Antibody recognition of a proline loop in PutR

A proline, set in a short loop between a helix and a strand, marked the site on PutR, a transcriptional activator of PutA and PutP in Gammaproteobacteria. The binder was an antibody Fv, with its heavy chain (HC) and light chain (LC) each numbered sequentially. All structures and binding effects described here were inferred by computation, not observed.

Target: MRRLERDGFITGYVALADAALLNANTVAFIQVLLTNTSTENLRAFNREMRALAEVESCHMVAGGFDYLIKIRCADMQHYQRFLGEKLAAIPLVAQTHTYVVIEEVKSETAIPLDNVPR

Starting design: VH: EVQLVESGAEVKKPGASVKVSCKASGYTSTYYALTWVRQAPGQGLEWMGWILAHSGTANYAQRLQGRVTMTTDTSTSTAYMELRSLRSDDTAVYYCARVRSTRGQPLPKYFDPWGQGTLVTVSS VL: DIQMTQSPSSLSASVGDRVTITCRASQSINSYLNWYQQKPGKAPKLLISAASSLESGVPSRFSGSGSGTDFTLTISSLQPDDFATYYCQQSKNYPWTFGQGTKLEIK

Predicted starting complex, target first:
Amino acid sequence: MRRLERDGFITGYVALADAALLNANTVAFIQVLLTNTSTENLRAFNREMRALAEVESCHMVAGGFDYLIKIRCADMQHYQRFLGEKLAAIPLVAQTHTYVVIEEVKSETAIPLDNVPR
Amino acid sequence: EVQLVESGAEVKKPGASVKVSCKASGYTSTYYALTWVRQAPGQGLEWMGWILAHSGTANYAQRLQGRVTMTTDTSTSTAYMELRSLRSDDTAVYYCARVRSTRGQPLPKYFDPWGQGTLVTVSS
Amino acid sequence: DIQMTQSPSSLSASVGDRVTITCRASQSINSYLNWYQQKPGKAPKLLISAASSLESGVPSRFSGSGSGTDFTLTISSLQPDDFATYYCQQSKNYPWTFGQGTKLEIK
């Protein structure tokens, strides 16, 4: 273990938690379209996303929208407050499209070693 | 009910700087955006930029880039707009306003409410 | 920059008249258009957002319509309180820009 950490193969450790016991049962993916994608505006949006506790992951994507964010909230009421008060209030945000998760079929943080080249 | 109260009128000489404050009250969330808009005497409205109060993240109109700085003090719920290297054509009423968005999609932005305005006079 | 052109620049009308003010964008702004009312010595007041959405507390005699490049503010029956300057404003692209204003005066 210490050798893999020293060599940079292991970058850290995480604990796996039961979302229901933490009152965090609502998951949604949100596509975000910005008003424009200048370097300054992208940097500003990234900073805001890093500061929001509800945002579990945020990825800048190539395609028909600019960001795919994953949020985790206590319930749908919490989600609606987040969308309306925190995300939509950002002047850079032009559109959002939400996909509420019905079931997490597979959600893993581990990198599958079978797919890593030697 | 959200209210915005601005600082008092100022008289400045060319080349000086001015800093206008905008105190916000009535917010139910610490997460909001403010904008600054100015109006020269007898003229229309010019957008200057916006700032996110919580983080201080700002975006400035390109025409003013390099001369304007917007800041926030979350402990006092006050935003500031500083305009440097003043010229006589910077004489205007400076308004702060809340940036809002519609609830549906898309999310167009609009300004409501507005502060009462701060007259800045730049005279040679 | 997106230029916003209002017509007319001024007009005179009587209480009870129907008034139409137009706003044209130099390129499509979809429905990203707002209307504001401003009285002398006062801050602007929002009337209409998103081209046609009437703001709470604004009298129902005010209405907005249009999309793309051509937009209209209509006052169906003028009241004494309606004599003011009206501005359109686009929020599609930076810099956010205003029309030059339409001054509505009592006849």

In the starting model, target P91 lay against HC A33, W50, L52 and K109 and LC W96. HC CDR2 hydrogen-bonded to target E48, while HC CDR3 ran along the target strand beginning at A94.

(1) The first mutant changed HC T to K at position 57 and K to W at position 109. Predicted binding fell far below that of the starting design. HC T57 had hydrogen-bonded to target E48, and HC K109 to the backbone of target A88, I90 and V93. No reliable pose emerged to show what replaced these bonds.

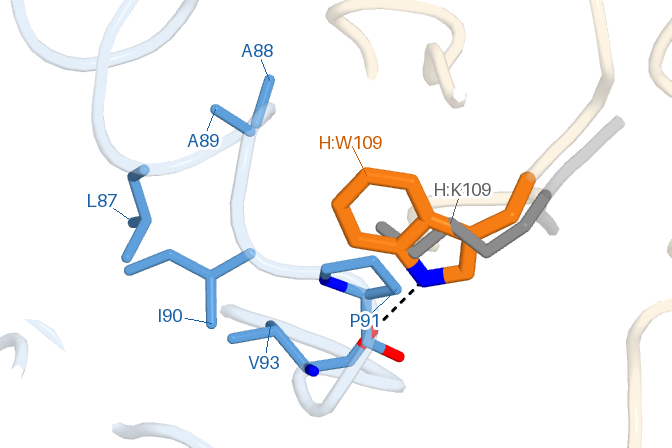
HC K to W at position 109 near target A88, I90, P91 and V93, with the old side chain gray, the new orange and target residues blue. The close-ups each come from a single predicted structure, whose polar contacts are dashed; the description keeps to bonds found in a majority of the models.

(2) The effect of HC S to T at position 55 and P to G at position 106 was a reduction in modelled binding. HC T55 kept the bond to target E48 and added packing, but HC G106 only grazed target Q95, where proline had packed. Glycine may also have loosened CDR3.

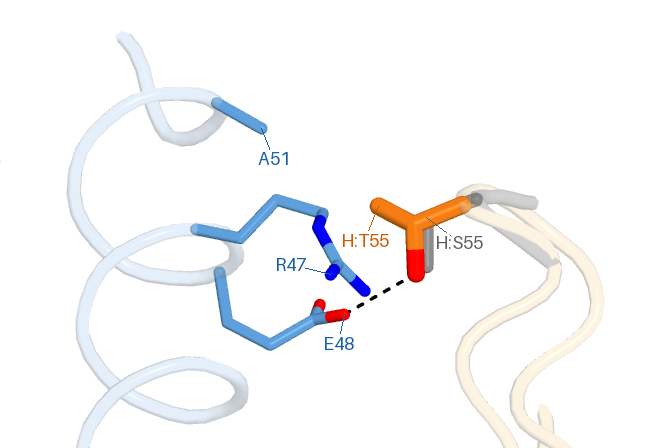
HC S to T at position 55, beside target R47, E48 and A51.

(3) HC K to L at position 109, with LC Y to W at position 94, gave a large predicted affinity loss. Leucine's side chain could not donate lysine's hydrogen bonds, and tryptophan added bulk where LC Y94 had skimmed target P91 and L92. Without a dependable pose, the cause remained uncertain.

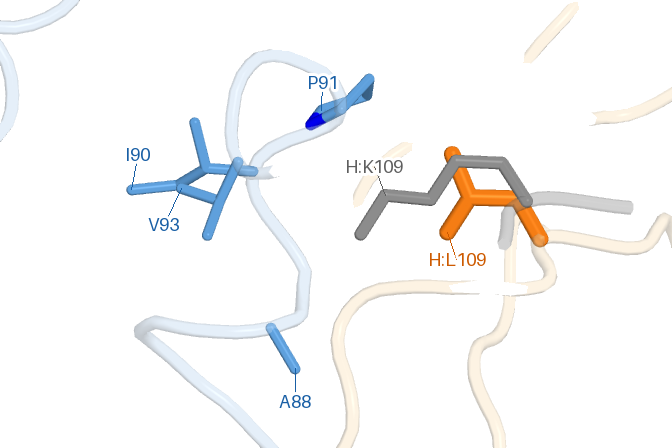
HC K to L at position 109, beside target A88, I90, P91 and V93.

(4) For HC L to V at position 52 and L to D at position 107, the computed result was a loss. The shorter HC V52 no longer reached target I90 or P91. HC D107 gave up leucine's packing on target A88, A94 and Q95 and its backbone bond to A94. A carboxylate probably suited this largely nonpolar patch poorly.

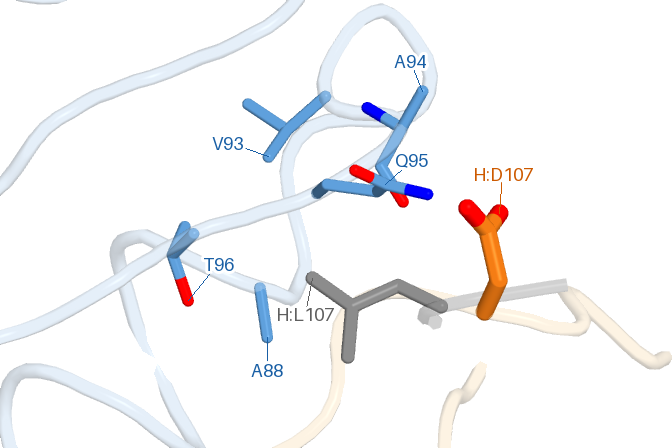
HC L to D at position 107, beside target A88, A94 and Q95.

(5) Changing HC A to K at position 33 and S to R at position 101 sharply reduced predicted binding. The small original residues had sat against target P91 and near A88, respectively. Long, charged replacements may have crowded the site, although no trustworthy pose was obtained.

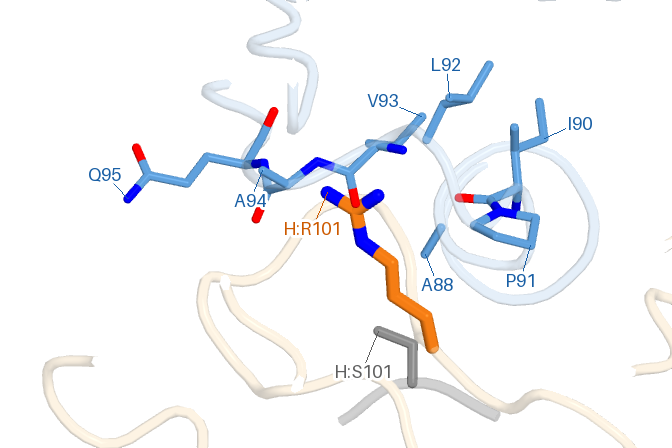
HC S to R at position 101, overlaid on the earlier design's pose near target A88 and I90 to Q95.

(6) HC S to N at position 29, with LC Y to F at position 94, gave a predicted affinity gain, and both were carried forward. HC N29 merely brushed target E85. LC F94 packed on target T35, P91 and L92, which tyrosine had only skimmed, and its backbone bonded to target N36. Removing the hydroxyl plausibly let the ring settle against the nonpolar loop.

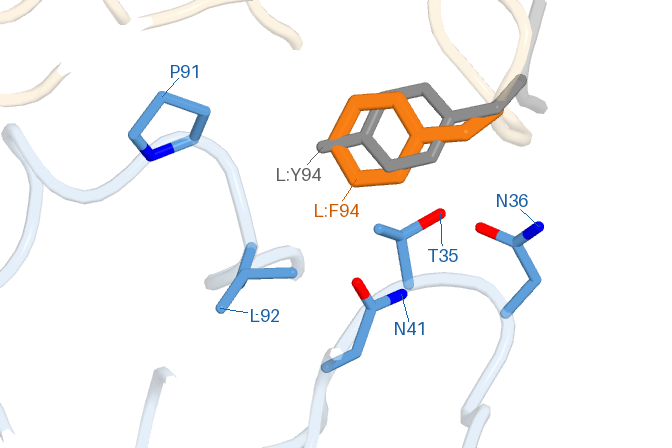
LC Y to F at position 94, beside target T35, N36, P91 and L92.

(7) Three HC substitutions, Y to K at position 31, L to M at position 52 and V to T at position 99, lowered computed binding relative to the best design so far. HC K31 lost contact with target L52 and brought a like charge near target K86, probably an unfavorable pairing. HC M52 missed target P91, which HC 99 still only grazed.

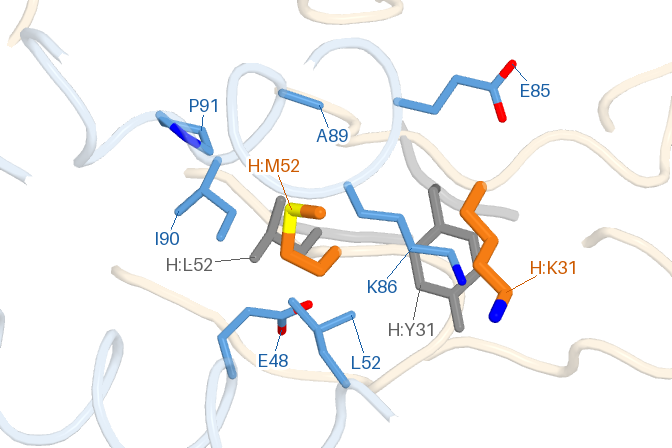
HC L to M at position 52 and Y to K at position 31, near target E48, L52, K86 and P91.

(8) HC K to W at position 109, with LC F to G at position 94, greatly weakened modelled binding. HC W109 packed along target A88 to P91 and bonded to the V93 backbone, but lost the bond to A88. LC G94 surrendered the ring's packing. Either loss could have outweighed the added contact.

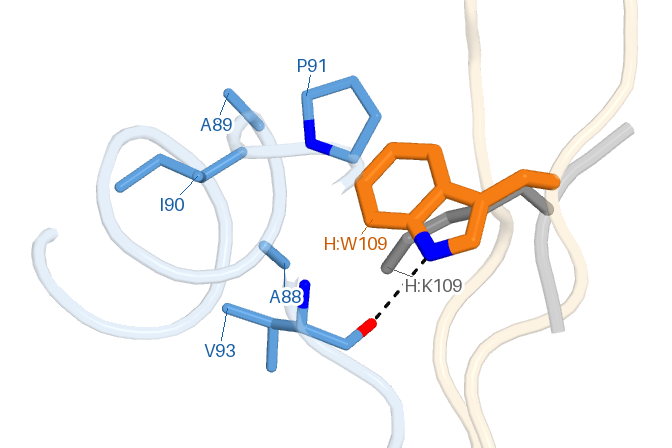
HC K to W at position 109, beside target A88 to P91 and V93.

(9) HC Y to L at position 31, L to F at position 52 and N to S at position 59 gave a predicted affinity loss. HC F52 and S59 preserved their predecessors' contacts. HC L31 left the interface as HC Y32 engaged target E48 and L52. HC H54 and T57 lost their bonds to target E48, a possible source of the decline.

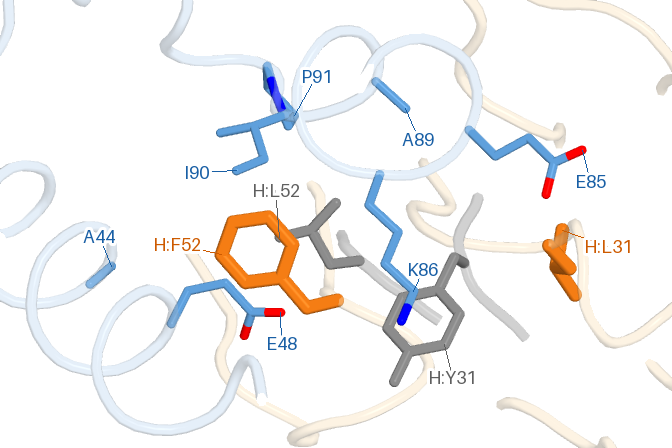
HC L to F at position 52 and Y to L at position 31, near target E48, K86, I90 and P91.

(10) For HC Y to E at position 31, H to R at position 54 and Q to F at position 105, the computed result was a large loss. HC E31 touched target K86 without a salt bridge. HC R54 traded the bond to target E48 for packing on A51, and HC F105 traded bonds to target T96 for packing on H97. Packing was apparently a poor replacement for these polar links.

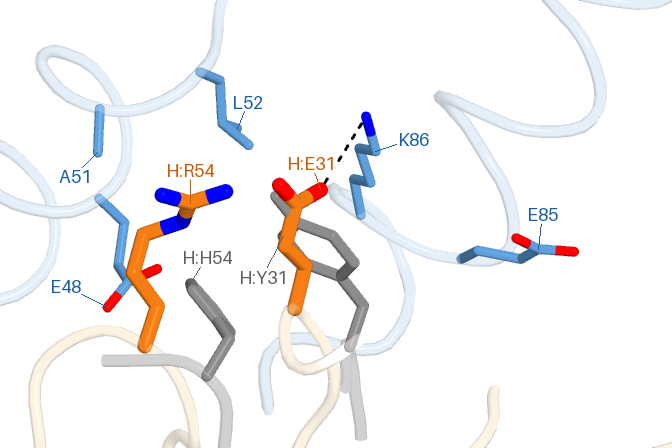
HC Y to E at position 31 and H to R at position 54, near target E48, A51 and K86.

(11) HC P to Q at position 106, with LC L to F at position 33 and K to G at position 92, improved predicted binding, and all three were kept. HC Q106 still packed on target Q95, LC 33 stayed off the target, and LC G92 lost a backbone bond to target T35. HC Q105 shifted to pair backbones with target T96 and reach H97, but it had done so in mutant 2 as well, so the contacts left the gain unexplained.

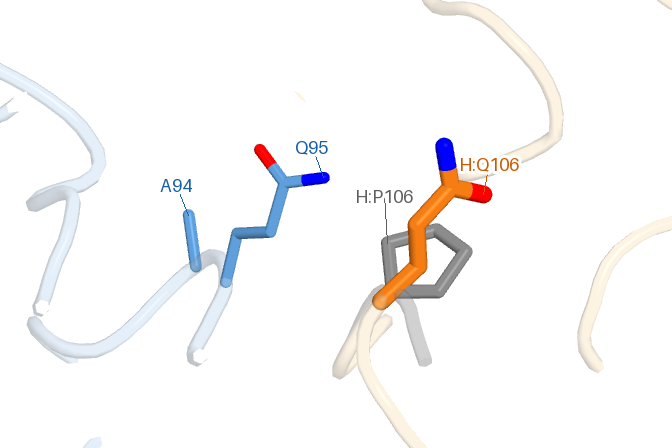
HC P to Q at position 106, beside target A94 and Q95.

(12) HC K to M at position 109, with LC F to L at position 94, gave a large predicted affinity loss. Methionine retained packing on target P91 but lacked the ammonium group that had bonded to the A88 and V93 backbone. LC L94 made only glancing contacts, suggesting that greasiness alone could not replace a flat ring.

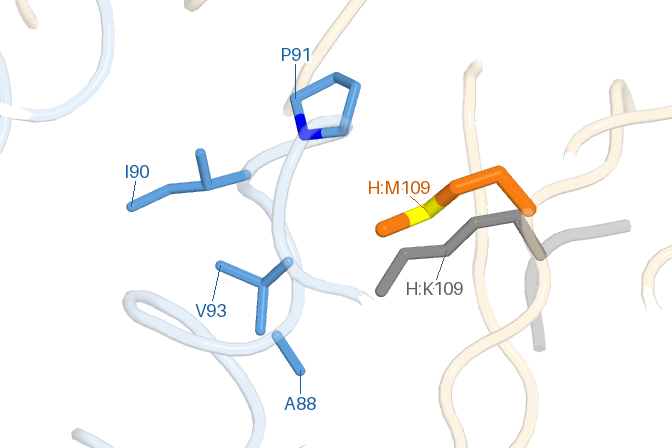
HC K to M at position 109, beside target A88, P91 and V93.

(13) For HC W to F at position 50 and K to Y at position 109, modelled binding was far below that of the best design so far. HC F50 still packed on target P91 and L92, and HC Y109 bonded to the backbone of target A88, I90 and V93. The contacts did not explain the drop, though the smaller ring or the missing positive charge may have mattered.

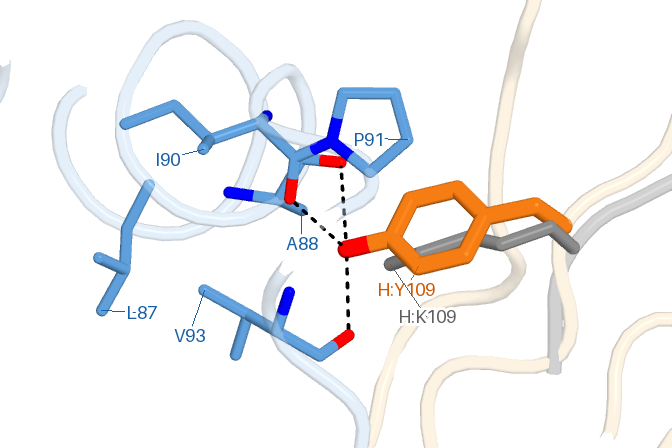
HC K to Y at position 109, beside target A88, I90, P91 and V93.

(14) HC T to R at position 57 and V to I at position 99, with LC W to I at position 96, greatly reduced computed binding. HC R57 formed a salt bridge with target E48 but approached the like-charged target R47, which may have offset it. HC I99 gained packing on target P91, while LC I96 lost tryptophan's contact there.

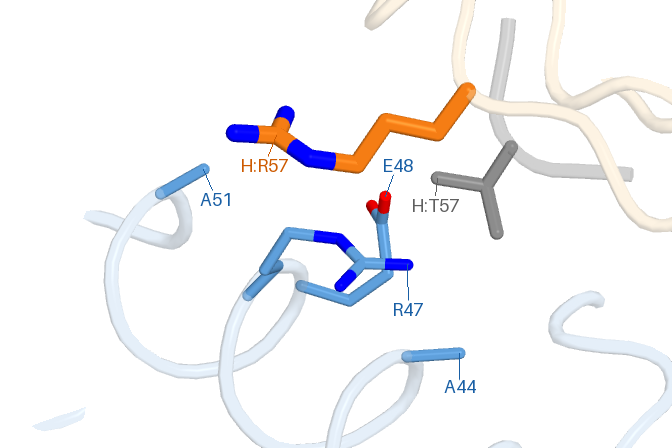
HC T to R at position 57, beside target A44, R47 and E48.

(15) HC S to N at position 55 and T to S at position 57, with LC F to Y at position 94, gave a predicted affinity loss. HC N55 still bonded to target E48, but HC S57 abandoned A44 and E48 for R47. LC Y94 exchanged packing on target P91 for a bond to its backbone, consistent with the hydroxyl displacing the ring.

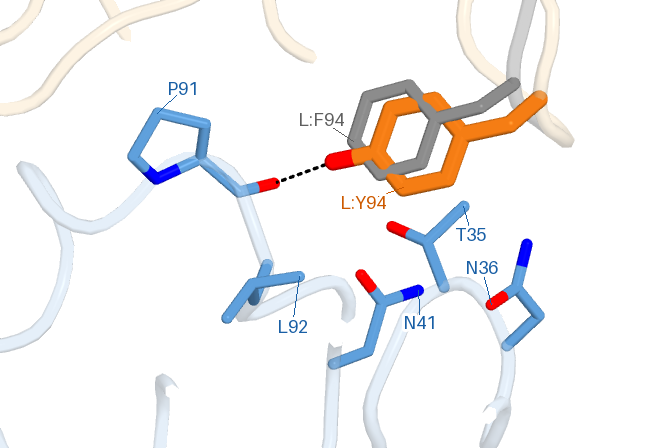
LC F to Y at position 94, beside target T35, P91 and L92.

(16) For HC Y to F at position 31 and H to S at position 54, the computed result was a gain, and both were retained. HC F31 withdrew from target L52 and K86, while HC Y32 engaged target E48 and L52. Mutant 9 had shown a similar shift, but here HC 54 kept its bond to target E48, which may have made the difference.

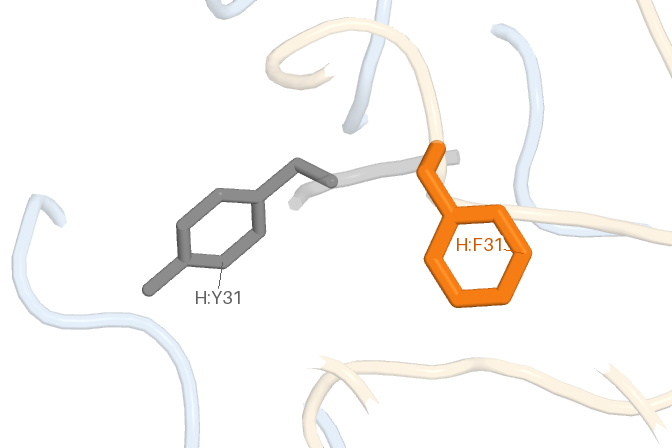
HC Y to F at position 31, with the old binder overlaid on the new pose and no target residue close enough to draw.

(17) HC Y to I at position 32, with LC F to I at position 94, sharply reduced predicted binding. HC Y32 had bonded to target E48 and packed on E48, L52, K86 and I90, whereas isoleucine reached only E85 and K86. LC I94 lost target P91 and L92. Both sites seemed to need a ring's reach.

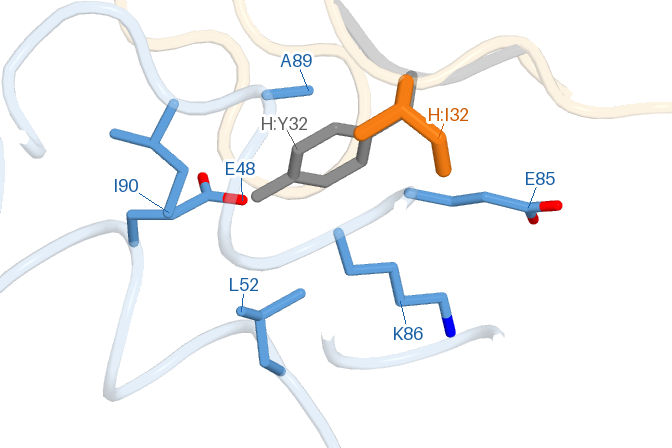
HC Y to I at position 32, near target E48, L52, E85, K86 and I90.

Mutant 16 was the best overall, with a confidently modelled interface and far better predicted binding than the start. It carried HC N29, F31, S54 and Q106, and LC F33, G92 and F94.

Final design: VH: EVQLVESGAEVKKPGASVKVSCKASGYTNTFYALTWVRQAPGQGLEWMGWILASSGTANYAQRLQGRVTMTTDTSTSTAYMELRSLRSDDTAVYYCARVRSTRGQQLPKYFDPWGQGTLVTVSS VL: DIQMTQSPSSLSASVGDRVTITCRASQSINSYFNWYQQKPGKAPKLLISAASSLESGVPSRFSGSGSGTDFTLTISSLQPDDFATYYCQQSGNFPWTFGQGTKLEIK

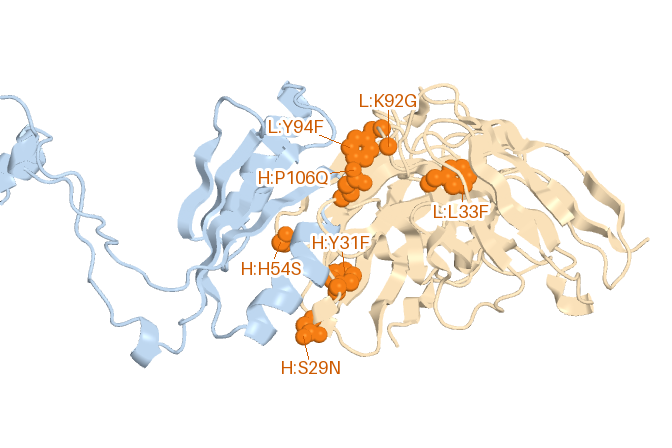
The final complex, with the target pale blue, the binder pale orange and side chains that differ from the start as orange spheres.

Because substitutions always came in groups, individual preferences remained inferences. The predictions favored aromatic rings around target P91 and L92, supplied by HC W50 and LC F94 and W96. They favored lysine at HC 109, probably because its charge suited the backbone carbonyls where a target helix ended; every mutant replacing it fared far worse. Target E48 was best served by neutral hydroxyls from HC Y32, S54 and S55, with HC L52 packing alongside. The target strand paired with the backbone of HC Q105 and L107, whose leucine side chain covered target A88.

The predictions disfavored positive charges near target R47 or K86, a carboxylate at HC 107, long charged residues at HC 33 and 101, and the loss of the rings at HC 32 and LC 94 and 96.